Design review: a minibinder against a Hymenochaetaceae ricin B lectin domain protein

The binder covers a largely nonpolar surface on its target, a ricin B lectin domain-containing protein from Hymenochaetaceae. The surface brings together a helix near the N-terminus, a proline-containing turn between two strands, and a short stretch near the C-terminus. All structures and binding effects described here come from computation, and none has been measured at the bench.

Target sequence: MAPTALRPNALNFTQLASLAANAVVPSAGKTFALHNLAFDHVLDNAGGQTFDGNEILAWSLNVPATQNQQWTYLDYPSTEGDTVFTLQVLSTEDSAATKQGRGGYLRIDPTTNLLVHGGQPLAWKLIEAAPNIFKMSPFDDVFSGNGALVATDRNSAILSPTINQVALENDVNELAQFWTFGAL

Starting binder: MSRRERERRARLLAFLEEERSELEEFIRNNRGSPEYKRAVAEHLFLFVLQIMVAAGEDDPELEEFVEEAAEEDFIDRDMLDRIRSILRQ

The starting binder has 89 residues and meets the target with three helices. Helix 1 lies against target P131, while helix 2 crosses target L16, A20, L37, I133 and F178. Helix 3 and the following loop gather around target F13. Each candidate is built on the current lead, initially this design, and compared with it.

Candidate 1. Scoring of Y36→D against the target places it about level with the current lead in predicted binding. The tyrosine, on binder helix 2, only grazes target N132, and the aspartate finds no lasting partner. So marginal a contact appears to cost little when removed. The change is not kept.

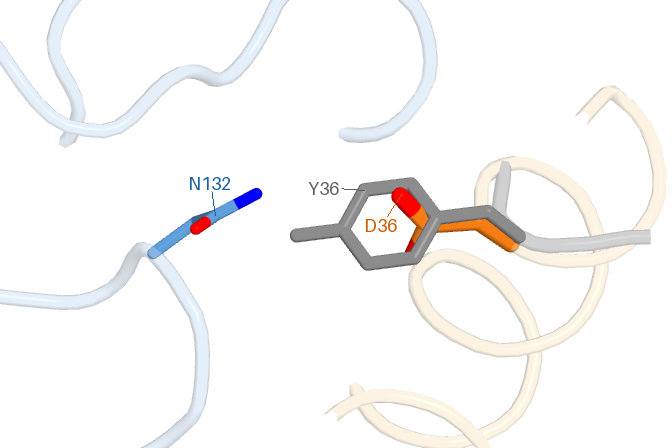
Y36→D beside target N132, with the old side chain in gray, the new one in orange and the target in blue. The close-ups each come from a single predicted structure, whose polar contacts are dashed; only those that persist from model to model count as bonds in the text.

Candidate 2. If we introduce G56→A, we can expect roughly steady binding. The position lies in the loop after binder helix 2, where neither residue holds a contact with the target. The loop seems to accept an added methyl group without profiting from it, and G56 stays.

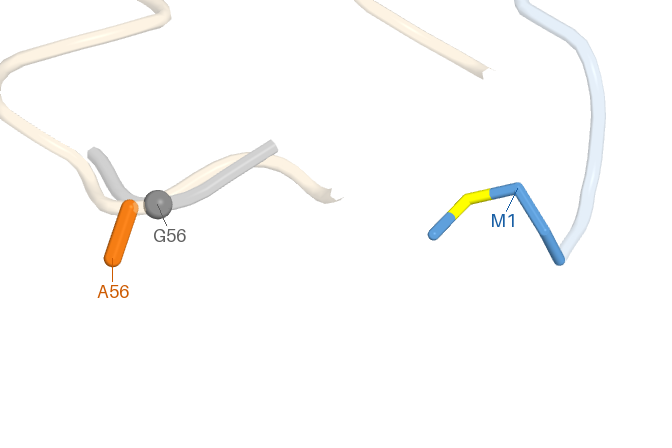
G56→A, shown with target M1.

Candidate 3. As a result of Y36→L, predicted affinity toward the target falls. Leucine gives up the faint contact with target N132, but aspartate does so without penalty, so that loss is an unlikely explanation. Here binder F47 also separates from target A129, which may point to an indirect disturbance along helix 2. Y36 is retained.

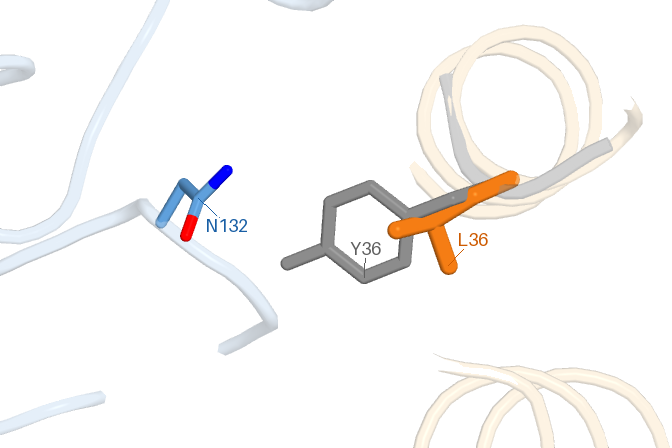
Y36→L, shown with target N132.

Candidate 4. The complex with the E72→T variant is predicted to be tighter than that with the current lead. In the loop after binder helix 3, glutamate rests against target F13 and hydrogen-bonds to target T14, whereas threonine keeps only the F13 contact. The contacts alone do not explain the gain, though a short, uncharged side chain may be easier to accommodate beside an aromatic ring. This candidate becomes the current lead.

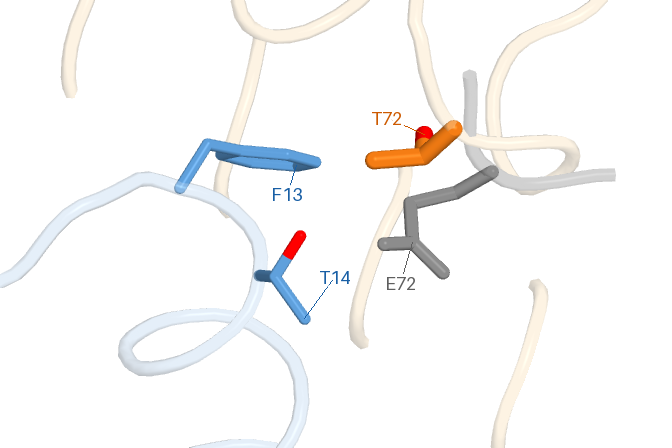
E72→T, shown with target F13 and T14.

Candidate 5. The prediction for R28→A is that it leaves binding essentially unchanged. The arginine on binder helix 1 forms a salt bridge with target E128, while alanine makes no stable contact. The charge pair may contribute little overall, as is common when water competes for both partners. The lead keeps R28.

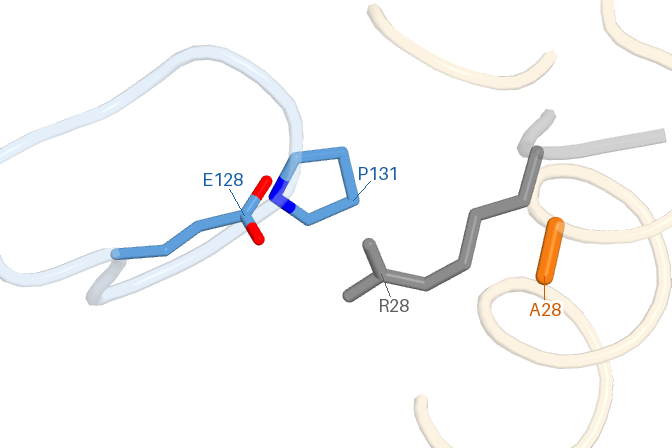
R28→A, shown with target E128 and P131.

Candidate 6. With F47→Y, modelled binding goes down. The phenylalanine on binder helix 2 sits among target A129, A130, I133 and F178. Tyrosine adds a hydrogen bond to target N173 but loses I133, and binder E24 parts from target P131. Accommodating the hydroxyl probably shifts the ring within its nonpolar site, at a cost the new bond does not repay. The change is dropped.

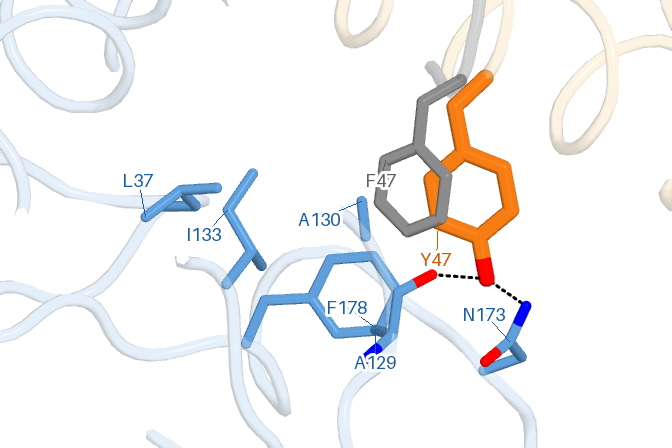
F47→Y, shown with target L37, A129, A130, I133, N173 and F178.

Candidate 7. Scoring of K37→M puts its predicted binding below that of the current lead. Both side chains reach from binder helix 2 to target A21. The variant even adds contacts elsewhere, between binder F47 and target L37 and between binder I51 and target L175, so the contacts do not account for the decline. K37 stays.

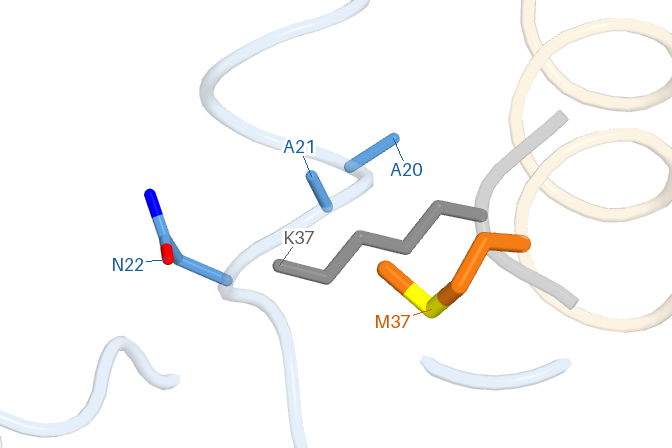
K37→M, shown with target A20, A21 and N22.

Candidate 8. If we introduce E57→D, computed binding holds about steady. Neither acid engages the target consistently from this loop between binder helices 2 and 3. Shortening the side chain while preserving its charge presumably alters little that the target encounters. The lead is unchanged.

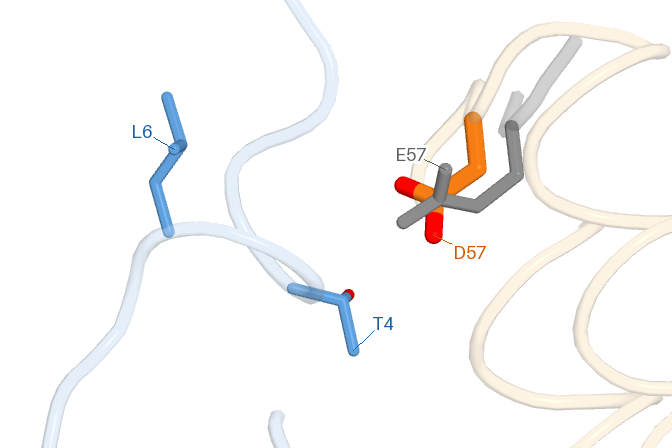
E57→D, shown with target T4 and L6.

Candidate 9. As a result of E68→F, affinity is expected to drop. The glutamate on binder helix 3 lies against target N12 and F13 and hydrogen-bonds to the F13 backbone, at the start of the target helix. Phenylalanine cannot make that bond and touches target L11 instead. A carboxylate suits the free backbone NH groups at a helix's beginning, which likely explains why a ring is a poor substitute. E68 is retained.

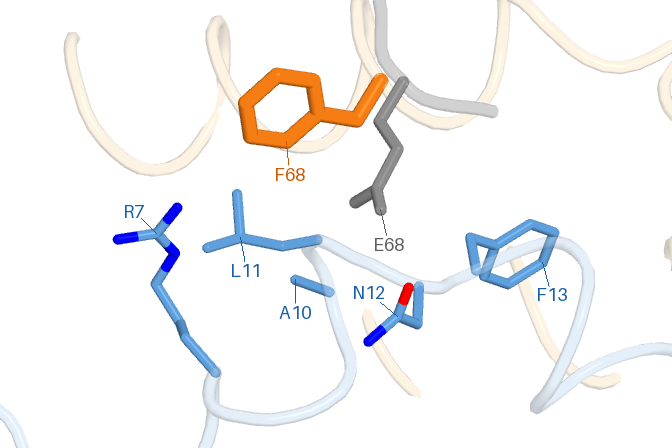
E68→F, shown with target R7, A10, L11, N12 and F13.

Candidate 10. The L44→V variant is predicted to bind the target far more tightly than the current lead. Like leucine, valine contacts target L16 and A20 from the middle of binder helix 2. The differences appear elsewhere, as binder R28 now meets target P131, binder F47 meets target L37, and binder V48 meets target L16. A smaller side chain here plausibly lets the surrounding surface settle closer. This becomes the current lead, carrying both E72→T and L44→V.

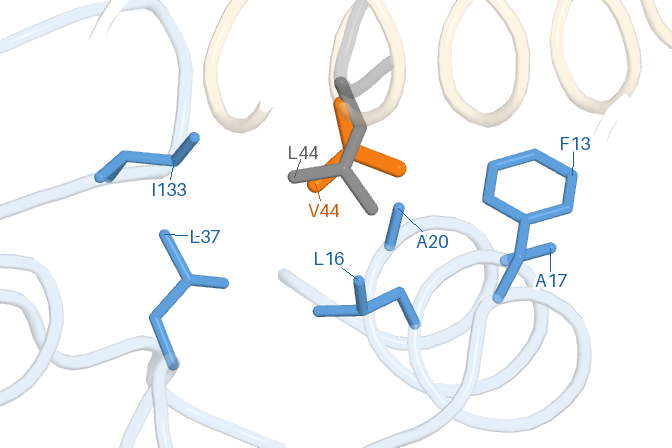
L44→V, shown with target F13, L16, A17, A20, L37 and I133.

Candidate 11. The expectation for F47→L is that it weakens binding. Phenylalanine spans target L37, A129, A130, I133 and F178, of which leucine reaches only F178. Binder A41, V48 and M52 also lose contacts, although binder V40 picks up target A21. Leucine is nonpolar too, but it appears too small to fill the site. The lead keeps F47.

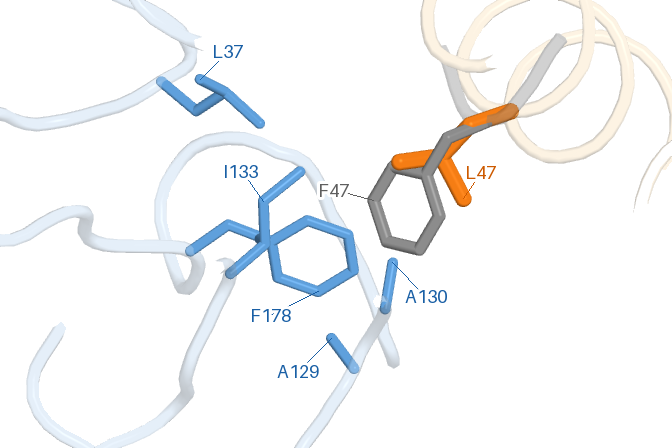
F47→L, shown with target L37, A129, A130, I133 and F178.

Candidate 12. With E68→Y, predicted binding goes down sharply. In the current lead, the glutamate hydrogen-bonds to the backbone of target M1 and F13 and lies against N12 and F13. Tyrosine preserves only the packing against F13. Contacts also shift elsewhere, with losses at binder R31, V40 and A41 and gains at V44 and F74. Both aromatic replacements forfeit backbone hydrogen bonding, which supports reading E68 as a polar anchor. The change is dropped.

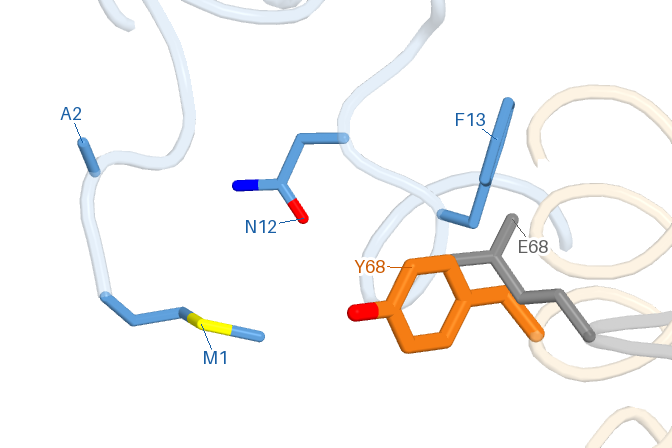
E68→Y, shown with target M1, A2, N12 and F13.

Candidate 13. Scoring of E24→K ranks it below the current lead in computed binding. Either residue on binder helix 1 leans on target P131. Further off, binder V40 gains target A21 and binder M52 loses target M1. The charge reversal may be unfavorable near binder R20 and R28, but the contacts give no clear cause. E24 stays.

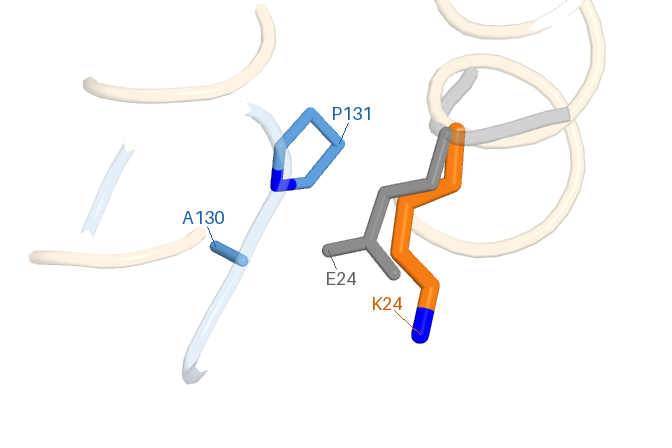
E24→K, shown with target A130 and P131.

Candidate 14. If we introduce I27→E, we can expect much looser binding. The isoleucine on binder helix 1 only brushes target P131 and N132, and glutamate still brushes P131. Nearby, however, binder R28 loses target E128 and P131, and binder R31 loses its hydrogen bond to target N132. New contacts from binder R20, H43 and I51 do not compensate. Since the R28 salt bridge looks dispensable in candidate 5, the likelier cause is that a charge here unsettles how helix 1 sits against the target's turn. I27 is retained.

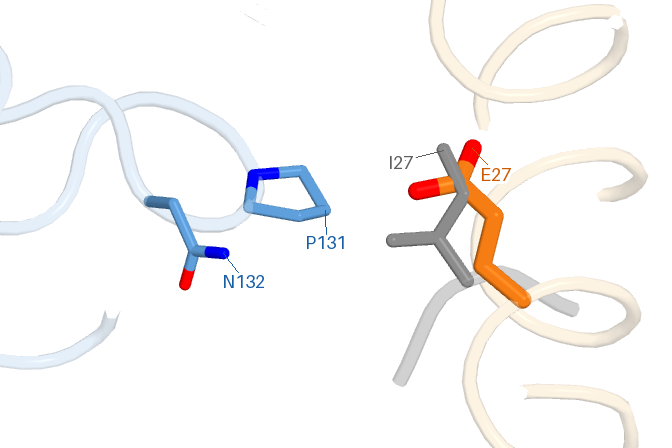
I27→E, shown with target P131 and N132.

Candidate 15. As a result of F47→W, modelled affinity declines. Tryptophan keeps most of the phenylalanine's partners, adds target L175, and trades packing against target A129 for a hydrogen bond to its backbone. Binder K37, V40 and H43 gain contacts, but binder R28, A41 and V44 lose target P131, A17 and A20, respectively. The larger ring may fit only by displacing other parts of the interface. The lead is unchanged.

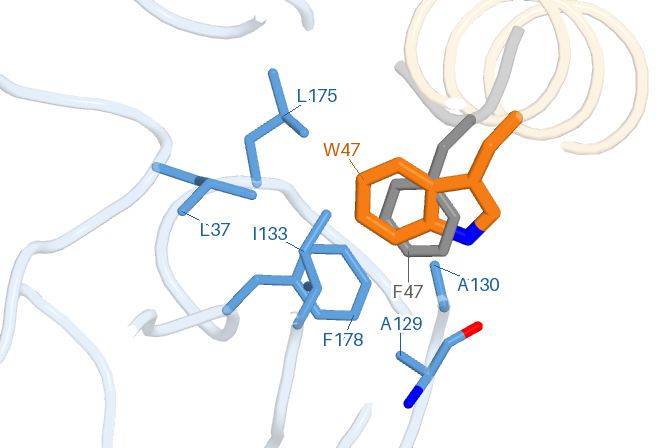
F47→W, shown with target L37, A129, A130, I133, L175 and F178.

Candidate 16. The complex with the A41→L variant is predicted to be far weaker than that with the current lead. The alanine on binder helix 2 faces target A17. Leucine extends to target A21 as well, but binder V44 loses target L16 and binder M52 loses target M1. Extra bulk probably wedges the two helices apart, consistent with the benefit of a smaller residue at binder position 44. A41 stays.

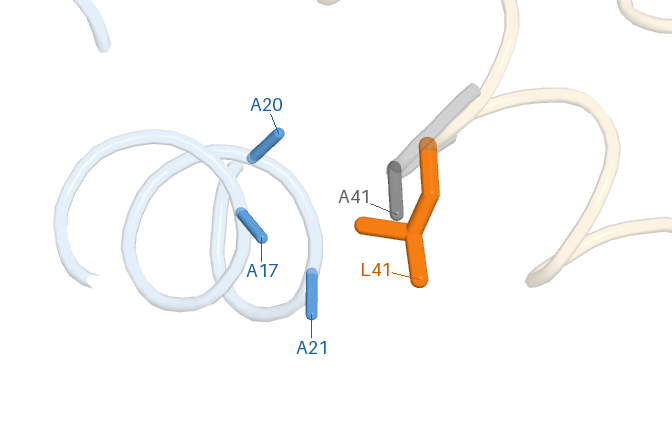
A41→L, shown with target A17, A20 and A21.

Candidate 17. The prediction for I51→Y is that it greatly weakens binding. Isoleucine, late in binder helix 2, nestles against target L175 and F178, and tyrosine leaves both for target N173. Binder A41, V44 and V48 each lose a contact with the target's N-terminal helix, although binder V40 gains target A21. The long, polar-tipped ring seems not to fit where the branched aliphatic chain does. The change is dropped.

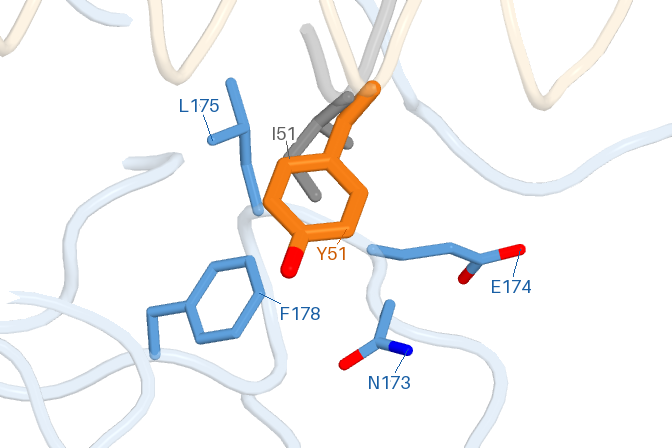
I51→Y, shown with target N173, E174, L175 and F178.

The best design overall is candidate 10, which differs from the start by L44→V and E72→T. It is predicted to bind far better than the starting design, and its interface is modelled with confidence.

Final binder: MSRRERERRARLLAFLEEERSELEEFIRNNRGSPEYKRAVAEHVFLFVLQIMVAAGEDDPELEEFVEEAAETDFIDRDMLDRIRSILRQ

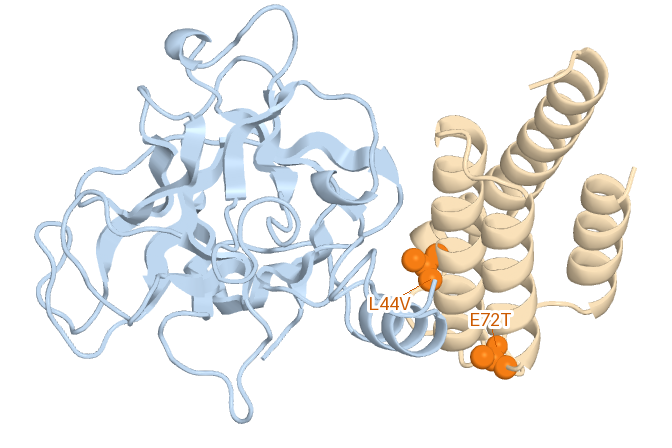
The whole final complex, with the target in pale blue, the binder in pale orange and the changed side chains, V44 and T72, as orange spheres.

Against this target, the predictions favor a closely fitted nonpolar face on binder helix 2. Small side chains, A41 and V44, suit the stretch opposite target L16, A17 and A20. At binder position 47, phenylalanine suits the site formed by target L37, A129, A130, I133 and F178 better than leucine, tyrosine or tryptophan does. Binder I51 supplies a branched aliphatic contact with target L175 and F178.

Around target F13, the predictions favor binder E68 for backbone hydrogen bonding and threonine over glutamate at binder position 72. Binder F45, F65, A69 and I75 also surround that ring, though no candidate tests them. Elsewhere on the binder, E24, I27 and K37 are each preferred to the one replacement tried, while the changes at positions 28, 56 and 57 make little difference. The predictions weigh most heavily against added bulk at binder positions 41 and 51, a negative charge at 27, and an aromatic ring, especially tyrosine, at 68.